# Fitting a minibinder to glucose 1-dehydrogenase

The starting design is a 63-residue, three-helix minibinder that lays its second helix across bacterial glucose 1-dehydrogenase, with the other helices making contact on either side.

Target: MKTDMRLKNQVAIVTGAARGIGQQYCLALAGEGAQLIAIDILSCADTLAKIHQAGGQALEISADVAEPQQVEAMIAQVLQRYHRIDILINNAALIPPLTAFDQVSEAIWDRVMATNVKSMWLCSKAVIPSMRQQGKGKIINISSDTVWAGTPMLLPYVASKGAILAFTRALARELAGTGINVNCVTPGFTVTEGVQQMADPETVGYIQQMVVEGQIIKRRQQPTDLAGVVVFLASEDSDFITGQTINVDGGFTHH

Starting binder: SLRDENGKVSFEEFLEAKRLVKKYLGDKIDFVQVTNILINYLVIANQYGMTLDEFEDVLKRMQ

Predicted structure:
């Protein structure tokens, strides 16, 4: 039984918050007492409803995180209302069509890089002045375990997710002495409500069994396995961890 | 179409996607890579409407 809140009174921004694992990060952070700011181009109404039903606090802001002016406007709204930003989860991502490496269009390449990488720079740039003034802040960048697998047919996606590791290291270095931590997570496969809408239950069960067969930990990964690491990296317990990448896939891949 | 009435990927379609991966790439990639490709097939079939024929065309390009 949890009797205290690890993130009480902290202001947390999650991008890509409308559904999937991003929604689970929102629920976990708000469940630890954070004021949750859910950011997506899609409606976050379901995420907000779930947080409020659990007794948490949240609001949403619609923004395309690849658009500089929308990011600046979104951050200005958060600061005007709350006067601080403590936690940024850079989770928004685009998964492109499966394509052979020589058939990837420049348009798809650019869109993937803008959504998956440039967005993290734009959001980080916008929140860091507040975190610097506070002498503390947590930036968590969500990559993918496909960077360790080298998954074929996803070249622009894998490249973009690999760039996040380097971005994390470089930004953490530039923030030396500020009290701001920058870390990365490479998640493994976790079934959410969204995945269950994509295929019949037998198919979902089959792919989950394939994943478990490839994992060292022989059970299905749960949203709490990922969310727990994100909460840890958002909390004071990770104050001596920065510039790092933590792989959370039950040993499906390793580096 | 092997997708069900709601546009979800059926088990039959999924097994065919798995067979196609093994047919064209089976000696070039390991189990982790096969599994990741199939996870992403489910996503892409839903998000972009990718068909098994389009998927097979990509696989043929890679052999």
């Amino acid at each position: 039984m949890k009797t205290d809140m690890r993130l009480k009174n902290q202001v947390a921004i999650v991008t890509g918050a409308a559904r999937g694992i991003g929604q689970q990060y929102c629920l976990a952070l708000a469940g630890e007492g954070a004021q949750l700011i859910a950011i997506d181009i899609l409606s976050c109404a379901d995420t907000l409803a779930k947080i409020h039903q659990a007794g948490g606090q949240a609001l949403e802001i619609s923004a395309d995180v690849a658009e500089p002016q929308q990011v600046e406007a979104m951050i200005a709204q958060v600061l005007q209302r709350y006067h601080r930003i403590d936690i940024l989860i850079n989770n928004a991502a685009l998964i492109p069509p499966l394509t052979a490496f020589d058939q990837v269009s420049e348009a798809i390449w650019d869109r993937v890089m803008a959504t998956n990488v440039k967005s993290m720079w734009l959001c980080s740039k916008a929140v860091i002045p507040s975190m610097r003034q506070q002498g503390k802040g947590k930036i968590i960048n969500i990559s993918s375990d496909t960077v360790w697998a080298g998954t074929p047919m996803l070249l622009p996606y894998v490249a973009s997710k690999g760039a996040i590791l380097a971005f994390t290291r470089a930004l953490a270095r530039e923030l030396a002495g500020t009290g701001i931590n920058v870390n990365c997570v490479t998640p493994g496969f976790t079934v959410t409500e969204g995945v269950q809408q994509m295929a019949d239950p037998e198919t979902v069960g089959y792919i989950q069994q394939m994943v478990v067969e490839g994992q060292i930990i022989k059970r299905r990964q749960q949203p709490t396995d990922l969310a727990g690491v994100v909460v840890f990296l958002a909390s004071e317990d990770s104050d001596f961890i920065t510039g790092q990448t933590i792989n959370v896939d039950g040993g499906f891949t390793h580096h | 179409s092997l997708r069900d009435e709601n546009g979800k990927v059926s088990f039959e379609e999924f097994l065919e996607a798995k067979r196609l991966v093994k047919k064209y790439l089976g000696d070039k990639i390991d189990f982790v890579q096969v599994t990741n490709i199939l996870i992403n097939y489910l996503v892409i079939a839903n998000q972009y409407g990718m068909t098994l024929d389009e998927f097979e065309d990509v696989l043929k390009r890679m052999q």

The binder's opening loop and first helix meet the target's Q197–M210 stretch, while its third helix rests on the target loops carrying L98 and M153. None of these binders has been made or tested; all structures and outcomes are computed. Each round mutates the template, meaning the best design so far.

## The second helix and the L98 loop

Q: Binder I44 rests against target P97 and L98. Does I44Q make a worse binder?

A: No, predicted binding is about the same, and the template stays. Glutamine keeps both contacts and hydrogen-bonds to the backbone of target P96 and L98. Those bonds may only repay the cost of taking an amide out of water.

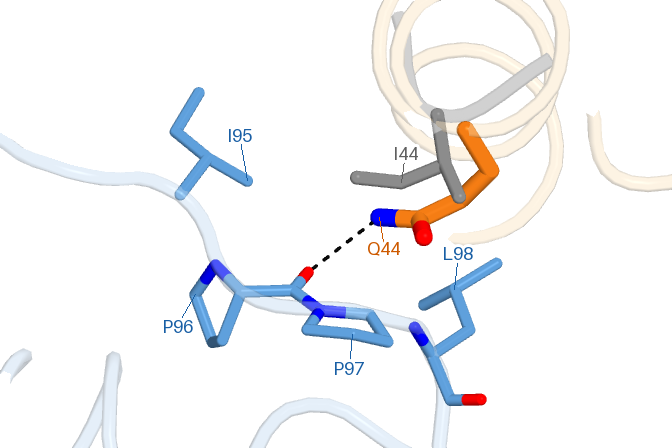
I44Q beside target I95, P96, P97 and L98, with the old side chain gray, the new one orange and the target's residues blue. These views use one predicted model apiece and draw its polar contacts as dashes; the text follows the consensus of the predictions, so the two can differ.

## The first helix and opening loop

Q: Binder F11 touches target E202, T203 and Y206, while L42, on the second helix, touches target A199 and I207. True or false: the F11L/L42I variant binds less tightly than the template.

A: False; it is predicted to bind more tightly, and both mutations carry forward. L11 keeps its backbone hydrogen bonds to target D200 and T203 but no longer packs against the latter, and I42 trades target A199 for M198. Binder V9 gains a backbone bond to target T203. The fit may be snugger, though neither mutation can be credited alone.

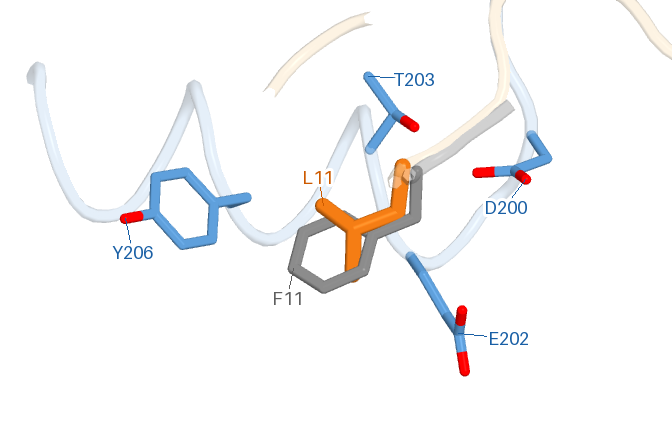
F11L with target D200, E202, T203 and Y206.

Q: Binder L11 and L15 both lean on target Y206, and L11 also on target E202. Should L11K with L15F be considered a downgrade?

A: Yes, a predicted downgrade. K11 forms a salt bridge with target E202 and F15 still meets Y206, but binder K18 loses its hydrogen bond to that tyrosine. Surface salt bridges often contribute little, perhaps too little to cover this loss.

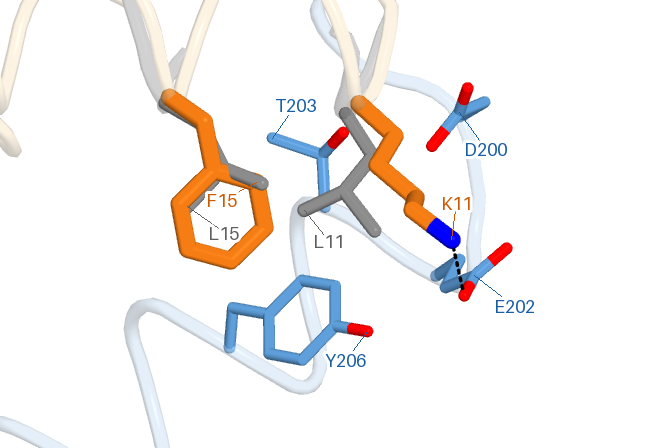
L11K and L15F with target D200, E202, T203 and Y206.

Q: Binder K8 hydrogen-bonds to the backbone of target Q196 and lies along Q197–A199. Binder Q33, on the second helix, bonds to the backbone of target A149 and touches P152. Had the binder carried K8Y and Q33M, would it hold on more firmly?

A: No, less firmly in the model. Y8 still lies along the same stretch, while M33 only grazes target A149. Both hydrogen bonds vanish, which plausibly explains the decline.

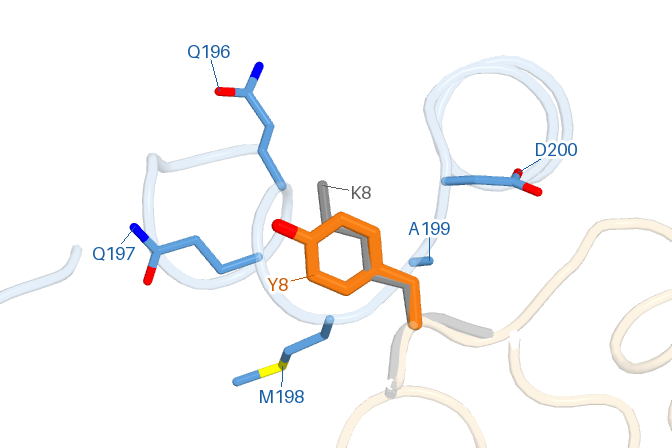
K8Y alongside target Q196 through D200.

## Along the second helix

Q: Binder N40 touches only target L154. Were the binder to carry N40F, how would it fare?

A: It is predicted to fare better, and N40F joins the template. The ring keeps target L154 and also reaches I95, T146 and Y157, apparently filling a largely hydrophobic pocket that the small, polar asparagine leaves open.

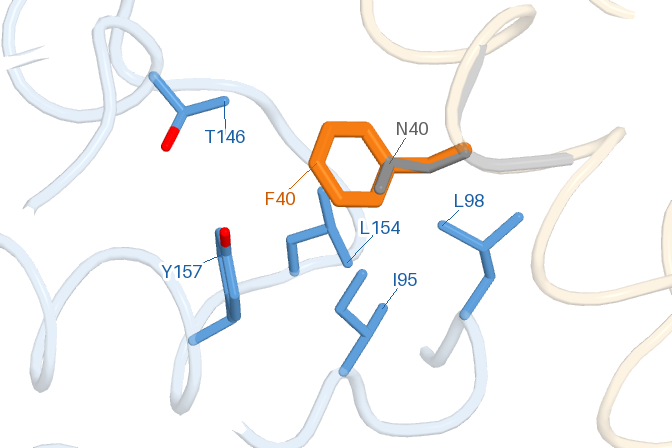
N40F among target I95, L98, T146, L154 and Y157.

Q: Binder I44 sits on target P97 and L98, and binder N46 on target M198. Claim: the I44E/N46L variant and the template bind about equally. True or false?

A: False; the variant's computed binding is worse. Both positions keep their partners and E44 bonds to the backbone of target L98, while binder V58 loses target A100. Partly burying a charge may cost more than burying neutral glutamine, but N46L could also be responsible.

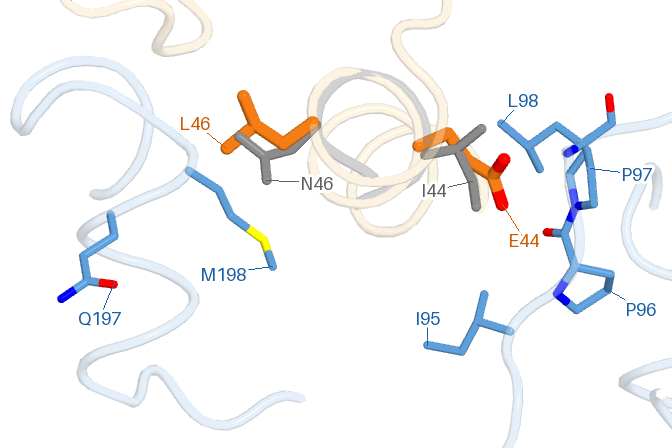
I44E and N46L with target I95–L98, Q197 and M198.

Q: The template still has I44 against target P97 and L98. Is it a worse binder after I44L?

A: Yes, far worse by prediction. The binder adopts a different pose, with L44 against target M153. Since glutamine is tolerated here, the trouble may be leucine's particular branching: equal size does not guarantee equal fit.

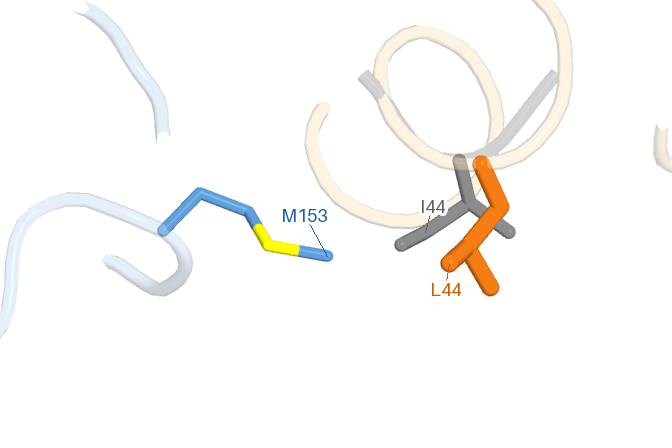
I44L and target M153, with the old binder laid onto the new pose.

## Around target M198 and M153

Q: Binder V9, in the opening loop, pairs its backbone with target M198 and D200, bonds to T203 and touches A199. True or false: V9G binds less tightly than the template.

A: True, modelled binding is weaker. The backbone pairing survives, but the contacts with target A199 and T203 go, and binder I42 leaves target M198. Glycine probably removes useful packing and loosens the loop.

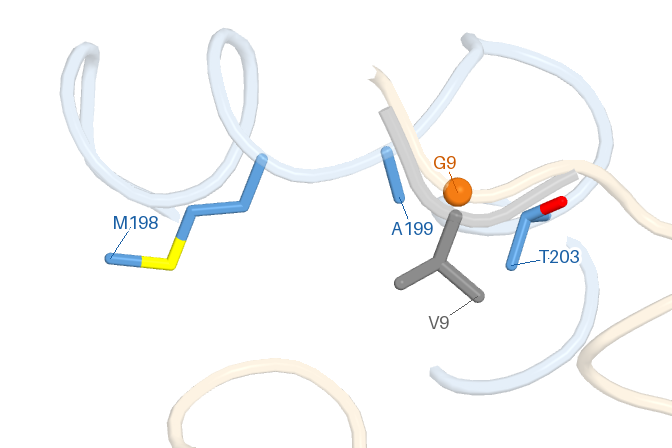
V9G with target M198, A199 and T203.

Q: Binder V9 nestles against target A199, and I37, on the second helix, against target P152 and M153. Would V9W with I37Q count as a downgrade?

A: Yes, a large predicted downgrade. No reliable pose emerges, so there are no new contacts to read. Tryptophan may crowd the loop, glutamine may spoil a hydrophobic patch, or both.

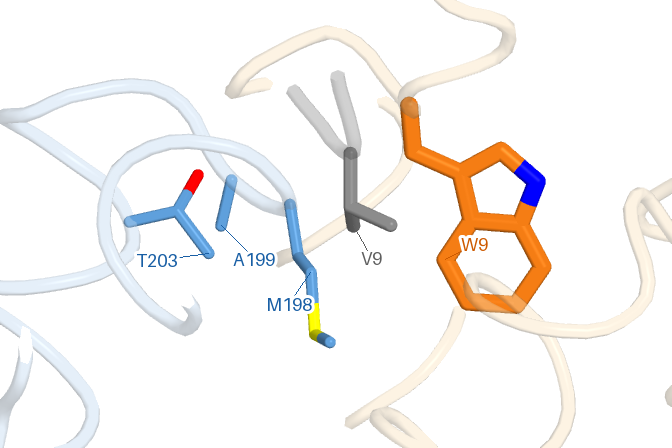
V9W laid onto the earlier design's pose, near target M198, A199 and T203.

Q: Binder L59, on the third helix, touches target M153. With L59D, would the binder grip more firmly?

A: No, its expected grip is far weaker, and it cannot be placed with confidence. A carboxylate probably suits neither that methionine nor the binder's own hydrophobic residues around it.

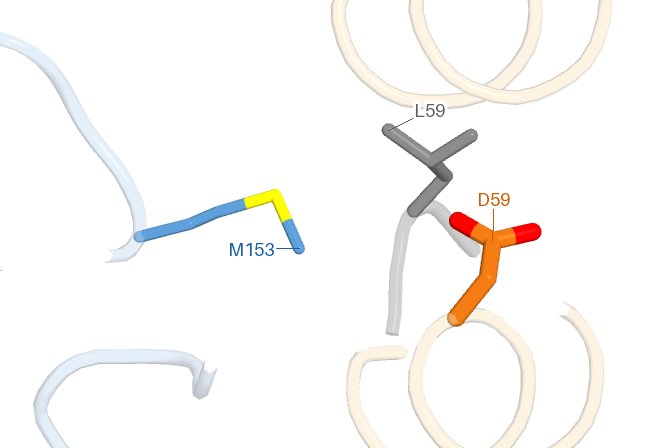
L59D beside target M153.

## The second helix's contact face

Q: Binder N36 touches and hydrogen-bonds to target T151. How would N36L fare against the template?

A: Likely on par, by the prediction, so N36 stays. Leucine gives up the bond but contacts target T146, T151 and F252, suggesting an even trade of polar bonding for packing.

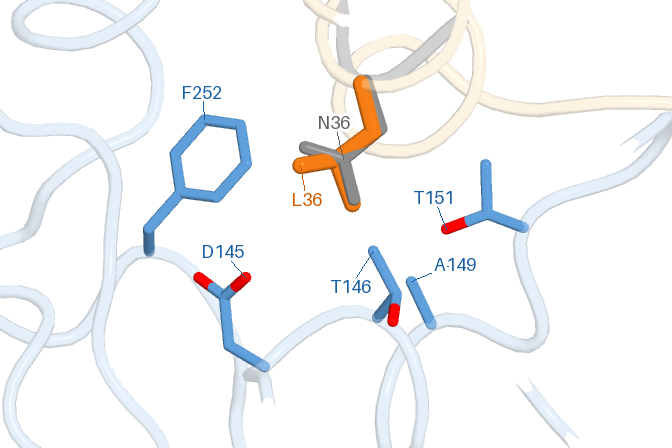
N36L among target D145, T146, A149, T151 and F252.

Q: Binder F40 meets target I95, T146, L154 and Y157, and binder N46 meets target M198. Claim: F40D with N46D leaves binding about equal. True or false?

A: False; predicted binding is worse. D46 still touches target M198, but D40 retains only target L154. Swapping the pocket's ring for a charge is the likely cost, although this round does not separate the mutations.

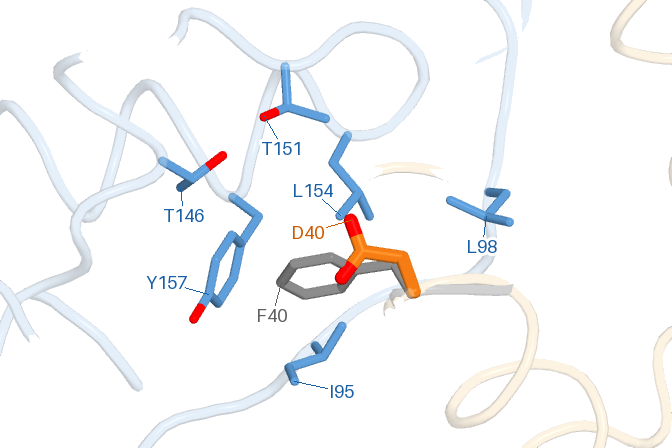
F40D among target I95, L98, T146, T151, L154 and Y157.

Q: Binder N46 contacts only target M198. Is the binder worse after N46S?

A: No, modelled binding is about the same, and the template is unchanged. Serine keeps that contact, so the amide seems dispensable.

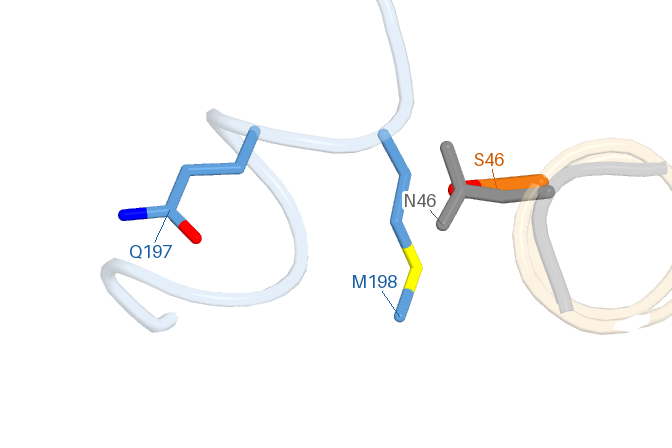
N46S with target Q197 and M198.

## Around target D200–V211

Q: Binder S10, in the opening loop, bonds through its backbone to target T203, and T35, on the second helix, fits against target M210, V211 and F252. True or false: S10R with T35G binds less tightly.

A: True, it is predicted to bind far less tightly. R10 keeps the bond and adds contact with target D200, whereas G35 loses threonine's partners and merely brushes target I207. Glycine may leave a cavity and weaken the helix, though S10R cannot be ruled out.

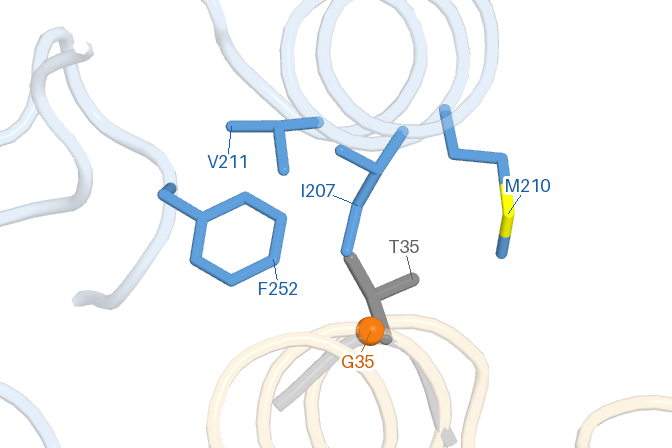
T35G with target I207, M210, V211 and F252.

Q: Binder D4, in the opening loop, lies near target D200, another negative charge. Should D4H be considered a downgrade?

A: Yes, a computed downgrade. H4 hydrogen-bonds to target E202, and the pose changes. Removing a repulsion and adding a bond would ordinarily help, so these contacts do not explain the result.

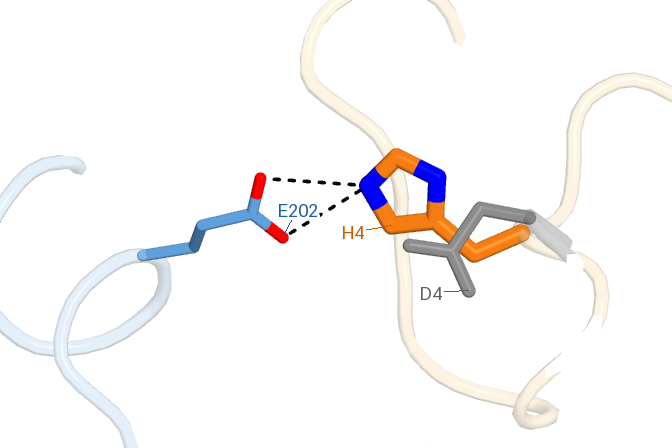
D4H and target E202, with the old binder laid onto the new pose.

## The whole interface

The best design carries F11L, N40F and L42I. It is predicted to bind far better than the start, with a confidently modelled interface.

Final binder: SLRDENGKVSLEEFLEAKRLVKKYLGDKIDFVQVTNILIFYIVIANQYGMTLDEFEDVLKRMQ

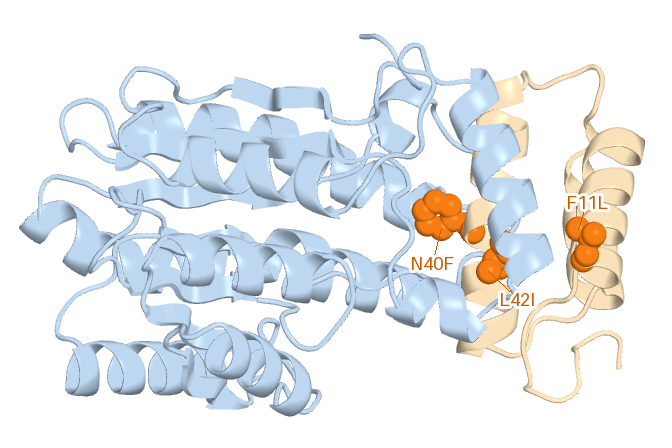
The final complex, with the target pale blue, the binder pale orange and the side chains changed by F11L, N40F and L42I as orange spheres.

The predictions favor a largely hydrophobic second helix: an aromatic ring at binder position 40 reaching target I95 and Y157, with T35, I37 and I42 packing around it. They also favor valine at 9, its backbone paired with the target, leucine at 11 in combination with I42, and a nonpolar residue at 59 against target M153. The hydrogen bonds from binder K8, K18 and Q33 appear worth keeping.

Binder position 36 tolerates leucine, 44 glutamine and 46 serine, without predicted gain. The predictions disfavor histidine at 4, glycine at 9, leucine at 44 and aspartate at 59. Paired mutations also warn, less conclusively, against glycine at 35, great bulk at 9 and acidic side chains at 40 or 44.